Designing an antibody Fv against a DUF2019 domain-containing protein from Thermogutta sp.

Target: MEINDLEKLVQDYRTAALQTGLWNDAENANQAHDRLHKLYKILRTTPEGQEAISRLMADSDPYVRLWAASHSLFWKPDDARKVLEQIAACGGLLGFDAEMVLKEFDAGRLTFDY

Starting heavy (HC) and light (LC) variable domains, each numbered sequentially: VH: EVQLVESGGGLVQPGKSLKLSCEASGFRLKYAELHWVRQAPGRGLESVAYISPILGFPKYADAVKGRFTVSRDNAKNLLFLQMNILKSEDTAMYYCARGREPMKYWGQGTMVTVSS VL: DIQMTQSPSSLPASLGDRVTINCQASQDIGNYLNWYQQKPGKAPKLLIYYADNLADGVPSRFSGSGSGRDSSFTISSLESEDIGSYYCQQNYNAPVTFGPGTKLEIK

Modelled complex:
Amino acid sequence: MEINDLEKLVQDYRTAALQTGLWNDAENANQAHDRLHKLYKILRTTPEGQEAISRLMADSDPYVRLWAASHSLFWKPDDARKVLEQIAACGGLLGFDAEMVLKEFDAGRLTFDY
Amino acid sequence: EVQLVESGGGLVQPGKSLKLSCEASGFRLKYAELHWVRQAPGRGLESVAYISPILGFPKYADAVKGRFTVSRDNAKNLLFLQMNILKSEDTAMYYCARGREPMKYWGQGTMVTVSS
Amino acid sequence: DIQMTQSPSSLPASLGDRVTINCQASQDIGNYLNWYQQKPGKAPKLLIYYADNLADGVPSRFSGSGSGRDSSFTISSLESEDIGSYYCQQNYNAPVTFGPGTKLEIK
């Protein structure tokens, strides 16, 4: 994968993840989720794509961190867990989502294979 | 245009069950933050259940835990509320609402009356 | 669950009055506090989100403030169309919870 292609895919992933949190437009939210899932499926196939997602666990936006950590559970479980625990500790409905992602992961039920 | 339409309400005896439906249009339920909210006649709003946008995780109000279950059919764009062991205090108008904080879109409600 | 209270429960007011409704949470909820208006027989309508942000299409006479446990909602000059019930709602934790409501009436 070319470095310029990877950088664009990662930026598109970040933008889509952010837009899942800016949901004032139902159609935009649907499109953001579809784009995010598609980009995740591409990026997860290579170690450099996985690492690019995992770097986003340090992002300033909590929706970006939530998605990046949720995806990274499958290749960086220890780092991703810490991020999800931090999100859960901050509270809110996003914190509940983070808590439940961890519970489903620990039970072996979490999957993004769809 | 975003719309939510509840159905399945009615008169039911205490101890019985009822299943409510919410049909969504203009968006896909799969990715939506969803809520069931009820309002007893002449009273305020009470959140009953929440379903998260990521994997559809449910969270219930204490008053309905163990008796009510949310589910959804993403292919048909339907949200459900299964209400078991109904009590007179469950008598209310039931709304489904979409919101990623806060709840902007609401249905018009379906009335459930629990009476002997 | 986070308990919410509101005061007053009923508020008779005259056209043109400044109206204030208070809301209190059982714990610190930061700015995770929203306000809804409900007309009789209708579904609730979002007015204010995250304590002080005006929802799209809502008149500028409506405002909110507060953080932590205490929040308030103000109508700067009451109009006849503002009659209805008003609810605060926390979305800090799931399940979200509402205040008991304030019924606003023209006297």

Every structure and outcome here was computed, and none rests on a binding measurement.

1. HC p.Pro53Lys/p.Ile54Phe with LC p.Tyr32Phe/p.Tyr92Phe left the Fv a stronger predicted binder. In CDR-H2, HC Lys53 hydrogen-bonded to the target's Thr20 backbone, beyond the proline's reach. HC Phe54 kept isoleucine's contacts with target Leu66, Trp67 and Asp97 and added Ser70 and Val101, as suits a larger hydrophobic group. LC Phe32 settled against target Gly91 and Gly92, where the lack of side chains lets a ring approach the backbone, while LC Phe92 preserved the tyrosine's contacts. All four edits entered the parent sequence, their separate contributions unknown.

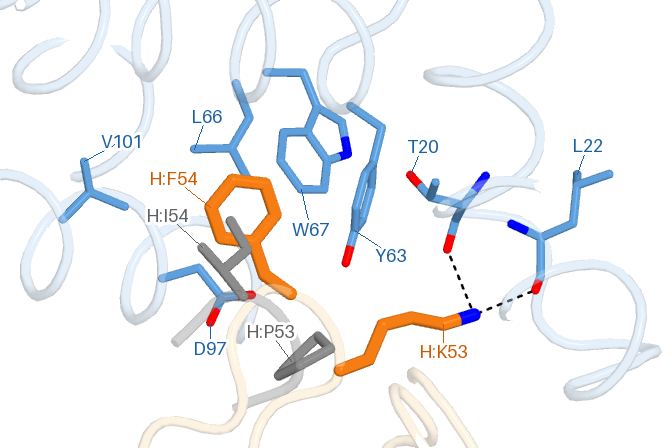
HC p.Ile54Phe/p.Pro53Lys near target Thr20, Leu66, Trp67 and Asp97, with old side chains gray, new ones orange and target residues blue. Only one of the repeated predictions is pictured each time, with dashes for its possible hydrogen bonds; the description keeps to bonds found in a majority of the models.

2. HC p.Arg28Ser/p.Tyr31His/p.Leu55Glu with LC p.Phe32Tyr severely compromised predicted affinity. HC Glu55 gave up leucine's contact with target Phe112, and HC positions 28 and 31 loosened their hold on target Asn30. Target Asp97 lost its hydrogen bond from HC Ser52 and lay near the like-charged HC Glu33. These changes probably outweighed LC Tyr32's new bond to the target's Cys90 backbone.

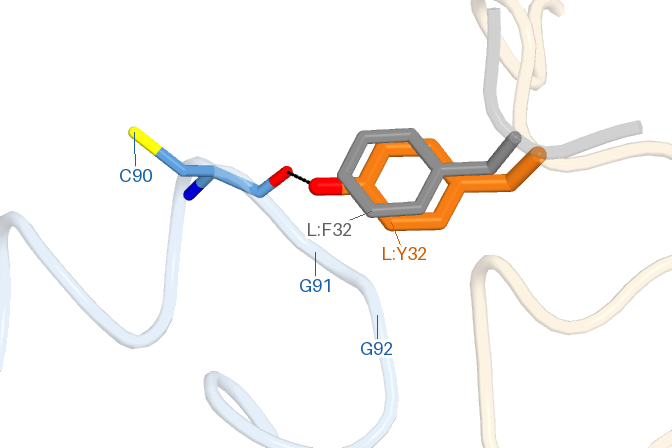
LC p.Phe32Tyr beside target Cys90, Gly91 and Gly92.

3. Predicted affinity following HC p.Tyr31Arg/p.Phe54His/p.Phe57Thr and LC p.Phe32Thr turned out far lower. No reliable binding pose emerged. Four aromatic contact residues had become more polar at once, including HC Phe57, which had covered target Phe96, Asp97, Met100, Val101 and Glu104. Lost hydrophobic packing was a plausible cause.

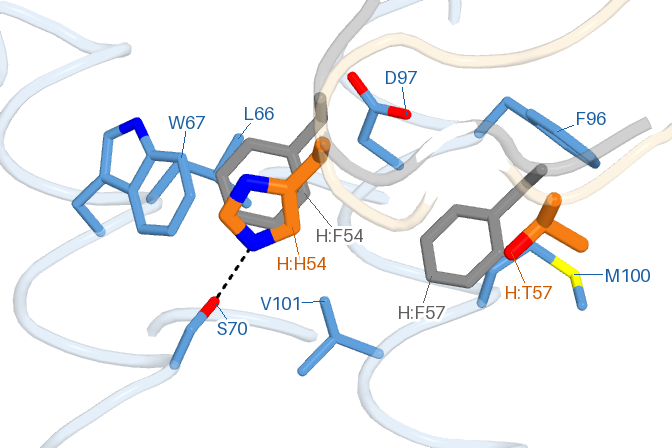
HC p.Phe54His/p.Phe57Thr with target Trp67, Phe96, Met100 and Val101.

4. HC p.Tyr31Leu/p.Glu33Gly/p.Phe54Tyr with LC p.Phe92Ser made a much weaker binder in the model. HC Leu31 retained the tyrosine's packing, but HC Tyr54 lay against target Thr20, Trp67 and His33, away from Asp97 and Val101. LC Ser92 kept the backbone hydrogen bond to target Gly92, which needs no particular side chain, yet lost the ring's packing on Gly91.

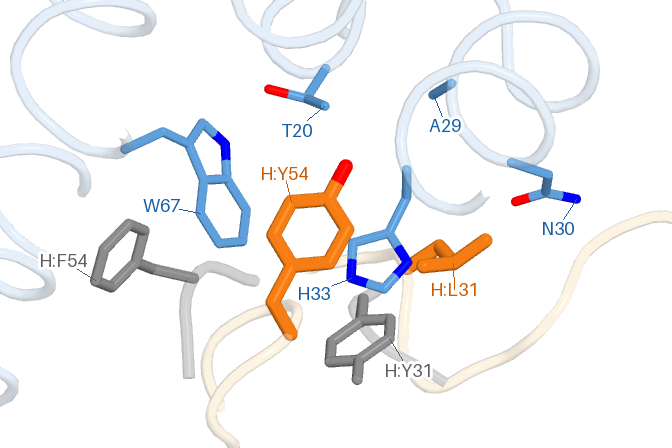
HC p.Phe54Tyr/p.Tyr31Leu near target Thr20, Asn30, His33 and Trp67, with the old binder superimposed on the new pose.

5. HC p.Phe27Tyr/p.Phe57Tyr with LC p.Asn91Leu/p.Phe92Met compromised modelled affinity. HC Tyr57 hydrogen-bonded to target Lys103 but lost contact with Asp97, Val101 and Glu104, and the bond from HC Ser52 to Asp97 disappeared. Accommodating the hydroxyl may have displaced the ring. The other three edited positions kept their contacts.

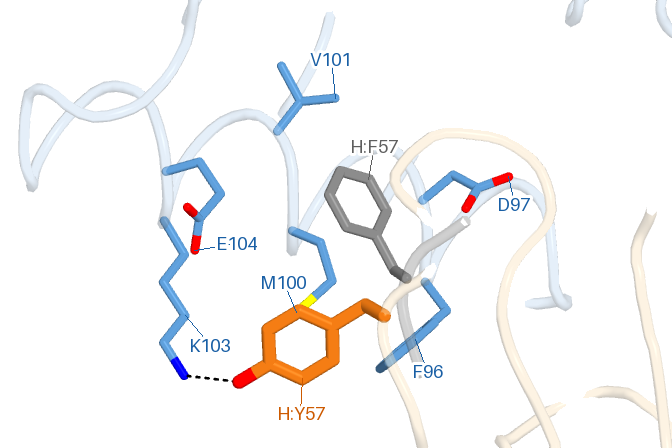
HC p.Phe57Tyr among target Phe96, Met100, Val101 and Lys103.

6. Computed affinity after LC p.Phe32Tyr/p.Ala94Val came out lower. LC Val94 touched target Phe96 just as alanine had, while LC Tyr32 kept target Gly92 but lost Gly91. That hinted at a preference for the plain ring, although tyrosine had reached both glycines in round 2.

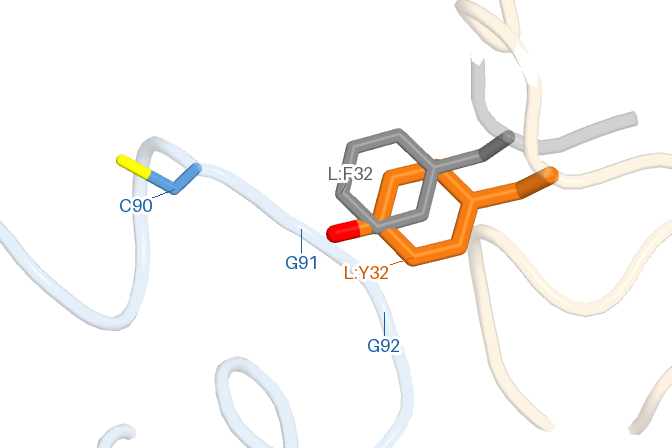
LC p.Phe32Tyr against the target's Cys90, Gly91 and Gly92.

7. HC p.Arg28Ser with LC p.Asn93Arg produced a stronger predicted binder. HC Ser28 kept the backbone hydrogen bond to target Asn30 and added another, and HC Lys30 formed a salt bridge with target Asp34. In CDR-L3, the long LC Arg93 reached the backbone of target Ala88, where asparagine had made no lasting contact. Both edits joined the parent sequence, so the serine shared with round 2 was evidently tolerable in different company.

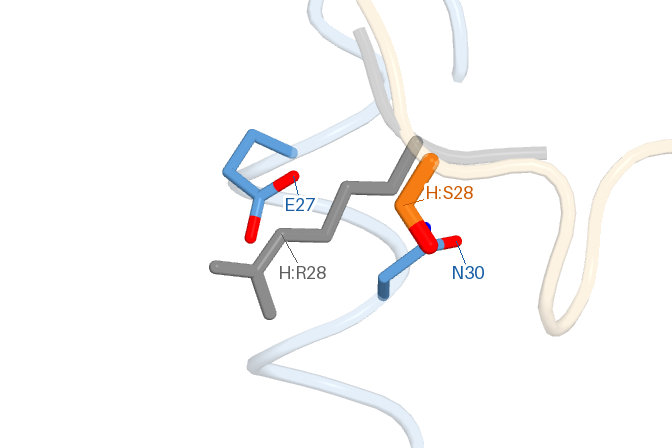
HC p.Arg28Ser near target Glu27 and Asn30.

8. HC p.Arg100Gly/p.Lys104Ala with LC p.Asn91Ser/p.Ala94Leu boosted predicted affinity. LC Leu94 extended alanine's contact with target Phe96 to Leu93, a good match for that hydrophobic pair, while LC position 91 remained marginal. In CDR-H3, HC Ala104 took over packing on target Trp23 from HC Arg100. HC Lys53 added a bond to the target's Leu22 backbone, and HC Phe54 moved from target Leu66 toward Thr20 and Ala29. Trimming two long, charged side chains may have allowed a closer fit. All four edits were carried forward.

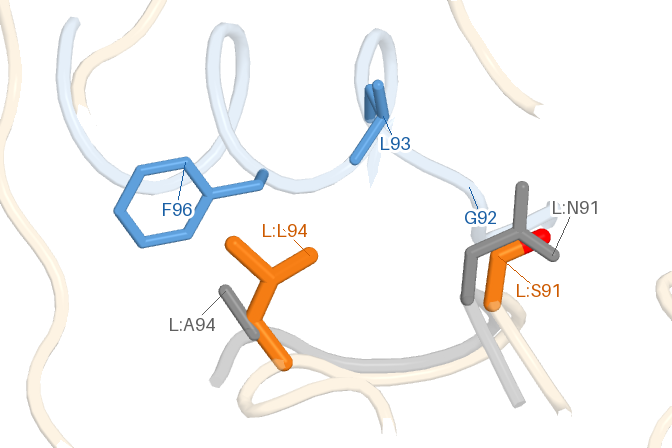
LC p.Ala94Leu/p.Asn91Ser facing target Gly92, Leu93 and Phe96.

9. Predicted affinity following HC p.Lys53Trp and LC p.Phe32Tyr/p.Phe92Tyr/p.Leu94Ala was far lower. HC Trp53 packed widely, including on target His33, Tyr63 and Trp67, and bonded to Asp97, but sacrificed lysine's bonds to the Thr20 and Leu22 backbone. LC Ala94 lost target Leu93, while both new tyrosines preserved the existing contacts. Broader packing at HC position 53 apparently could not compensate.

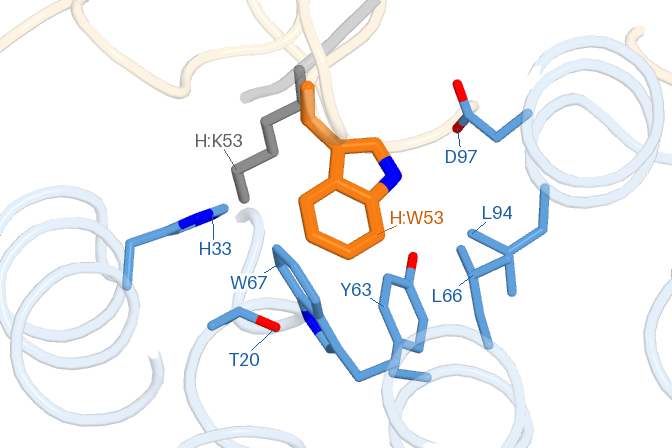
HC p.Lys53Trp among target Thr20, His33, Tyr63, Trp67 and Asp97.

10. HC p.Ala32Ser/p.Lys53Trp/p.Glu101Asp with LC p.Phe92His left a much weaker predicted binder. HC Trp53 again traded the backbone bonds for packing and a bond to target Asp97, which lost HC Ser52 as a partner. HC Asp101, one carbon shorter than glutamate, no longer bonded to the target's Leu93 backbone. LC His92 lost packing on target Gly91, and HC Ser32 only grazed target Asn30.

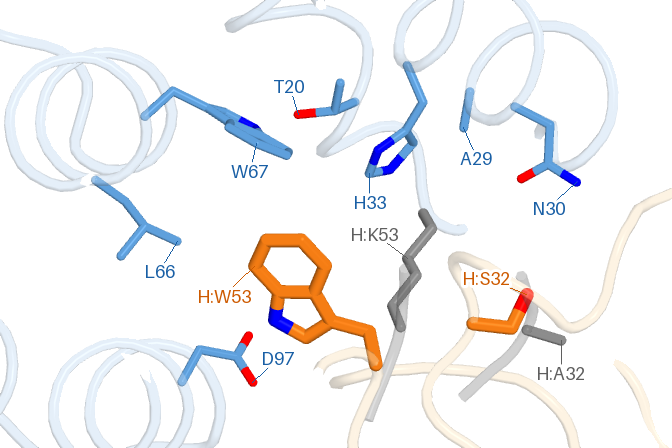
HC p.Lys53Trp/p.Ala32Ser near target Asn30, His33, Trp67 and Asp97.

11. HC p.Ser52Lys/p.Phe57Arg/p.Gly99Leu with LC p.Leu94Met sharply reduced expected affinity. The model could not place the Fv with confidence. Although target Asp97 and Glu104 might seem to invite positive charges, the edits removed a compact hydrogen-bond partner for Asp97 and the ring covering Phe96, Met100 and Val101.

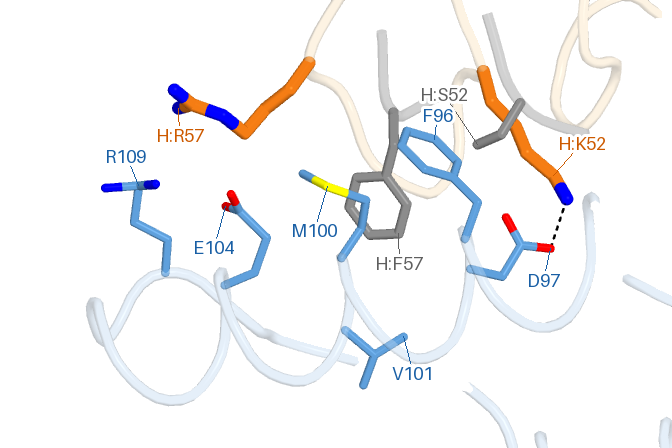
HC p.Phe57Arg/p.Ser52Lys with target Phe96, Asp97, Met100 and Glu104.

12. Modelled affinity after HC p.Tyr31Asn and LC p.Phe32Leu/p.Ser91Gly/p.Phe92Trp turned out much lower. HC Asn31 bonded to target His33 but lost tyrosine's packing on Asn30 and bond to Asp34. LC Leu32, lacking a flat ring, only brushed target Gly92. LC Trp92 gained contact with target Cys90, seemingly too little to offset this.

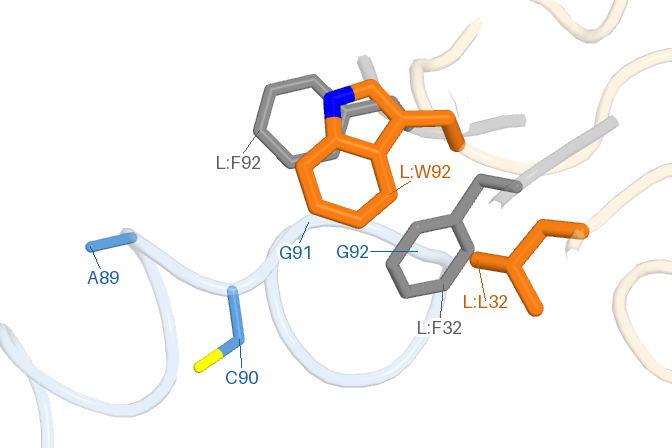
LC p.Phe92Trp/p.Phe32Leu along target Ala89, Cys90, Gly91 and Gly92.

13. HC p.Phe54Gln/p.Lys59Trp/p.Arg98Gln/p.Gly99Ile left the Fv a far weaker predicted binder. The pose shifted, and HC Gln54 formed hydrogen bonds with target His33, Trp67 and Asp97 while leaving Thr20 and Ala29. HC Trp59 lost lysine's contact with target Phe96, and HC Tyr50 slipped off target Leu93. The new polar bonds probably did not repay the lost packing.

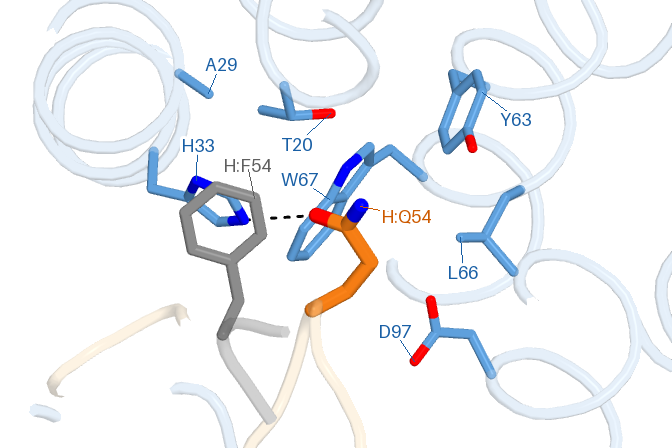
HC p.Phe54Gln near target Thr20, His33, Trp67 and Asp97.

14. HC p.Phe57Ser/p.Gly99Asp with LC p.Phe32Leu/p.Arg93Lys compromised computed affinity. In a shifted pose, the small HC Ser57 reached only target Phe96 and Met100, and LC Leu32 skimmed the glycines. HC Asp99 gained contact with target Leu93. LC Lys93 lost the bond to target Ala88, suggesting that positive charge alone could not replace arginine's reach.

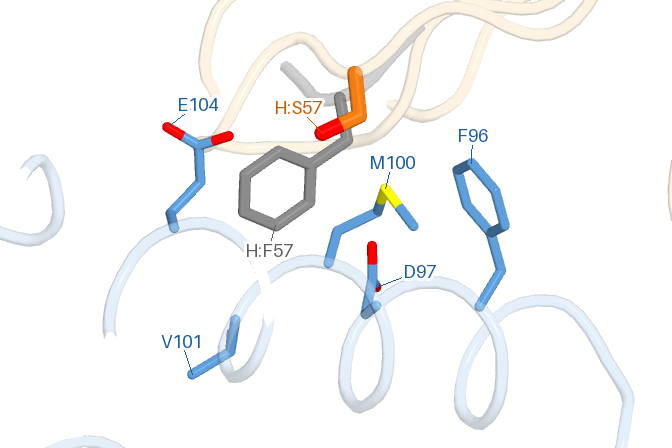
HC p.Phe57Ser facing target Phe96, Asp97, Met100, Val101 and Glu104.

15. Predicted affinity following HC p.Tyr31His/p.Met103Ile was lower. HC His31 still packed on target Asn30 and His33 but lost the bond to Asp34, presumably being too short. Neither residue at HC position 103 held a target contact, which pointed toward position 31, though an indirect effect on CDR-H3 remained possible.

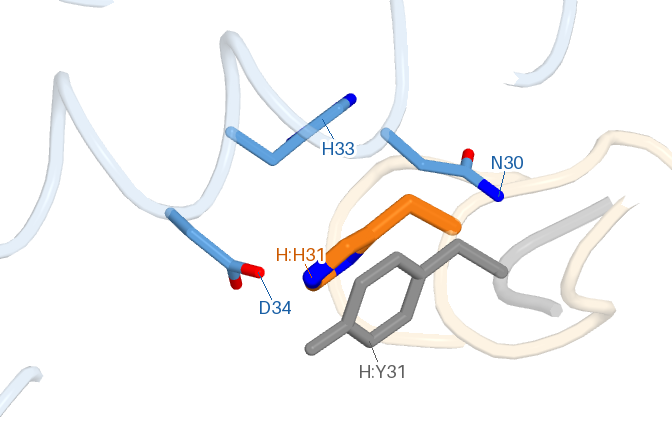
HC p.Tyr31His beside target Asn30, His33 and Asp34.

16. HC p.Lys30Met/p.Phe54Arg/p.Gly99Ile/p.Glu101Leu yielded a much weaker binder by prediction. With no dependable pose, any explanation was tentative. The edits put a charge where HC Phe54 had packed against target Ala29 and Trp67, and removed the HC Glu101 carboxylate that could accept a hydrogen bond from the target's backbone.

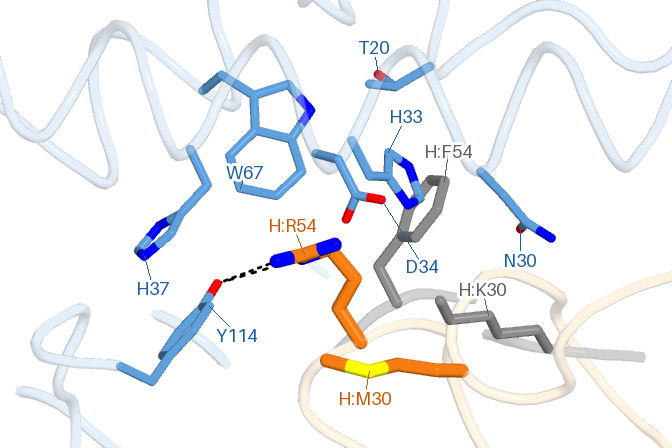
HC p.Phe54Arg/p.Lys30Met with target Thr20, Asn30, His33 and Trp67.

17. HC p.Leu29Val/p.Gly100Gln/p.Glu101Asp with LC p.Phe32His heavily compromised predicted affinity. As in round 10, HC Asp101 missed the backbone of target Leu93, and LC His32 kept only a glancing contact with target Gly92. HC Val29 and Gln100 added no firm contacts, so the weakened grip on this stretch was a likely cause.

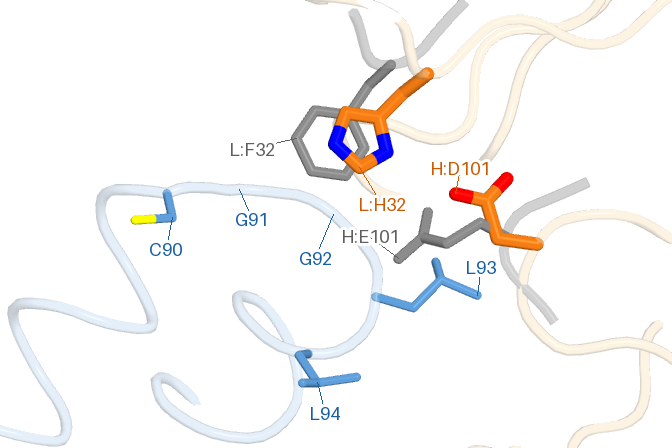
LC p.Phe32His and HC p.Glu101Asp near target Gly91, Gly92 and Leu93.

The best design was the parent sequence from round 8, combining the edits of rounds 1, 7 and 8. It had a confidently modelled interface and was predicted to bind far better than the start.

Final sequence: VH: EVQLVESGGGLVQPGKSLKLSCEASGFSLKYAELHWVRQAPGRGLESVAYISKFLGFPKYADAVKGRFTVSRDNAKNLLFLQMNILKSEDTAMYYCARGGEPMAYWGQGTMVTVSS VL: DIQMTQSPSSLPASLGDRVTINCQASQDIGNFLNWYQQKPGKAPKLLIYYADNLADGVPSRFSGSGSGRDSSFTISSLESEDIGSYYCQQSFRLPVTFGPGTKLEIK

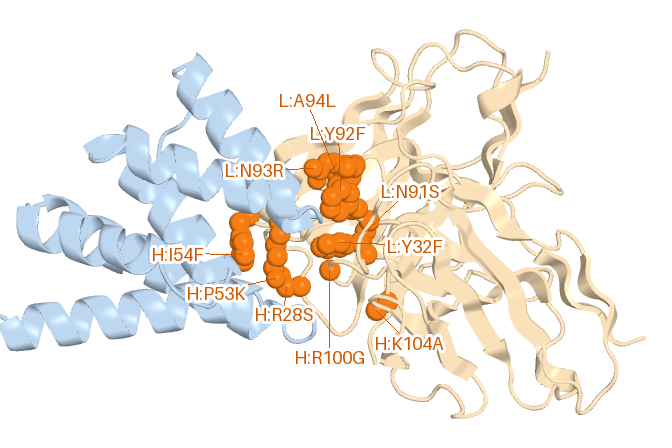
The final complex, with the target pale blue, the binder pale orange and side chains that differ from the start as orange spheres.

For this target, the predictions favored hydrophobic packing supported by well-placed hydrogen bonds, though edits always came in groups and individual preferences remain inferences. CDR-H2 did best with HC Phe54 against target Thr20, Ala29, His33 and Trp67, and HC Phe57 across the helix from Phe96 to Glu104. Beside them, the small HC Ser52 bonded to target Asp97, and HC Tyr50 and LC Leu94 covered target Leu93 and Phe96. The target's Gly91–Gly92 loop suited flat, nonpolar rings at LC positions 32 and 92.

Among polar contacts, the predictions favored long side chains: HC Lys53 to the target's Thr20 and Leu22 backbone, HC Glu101 to its Leu93 backbone, LC Arg93 to its Ala88 backbone, and HC Tyr31 to its Asp34. Small residues at HC positions 100 and 104 appeared to suit the area around target Trp23. The changes to avoid, on these predictions, were polar or charged replacements for the interface phenylalanines, tryptophan at HC position 53, larger residues at HC position 99, and shortening HC Tyr31 or Glu101.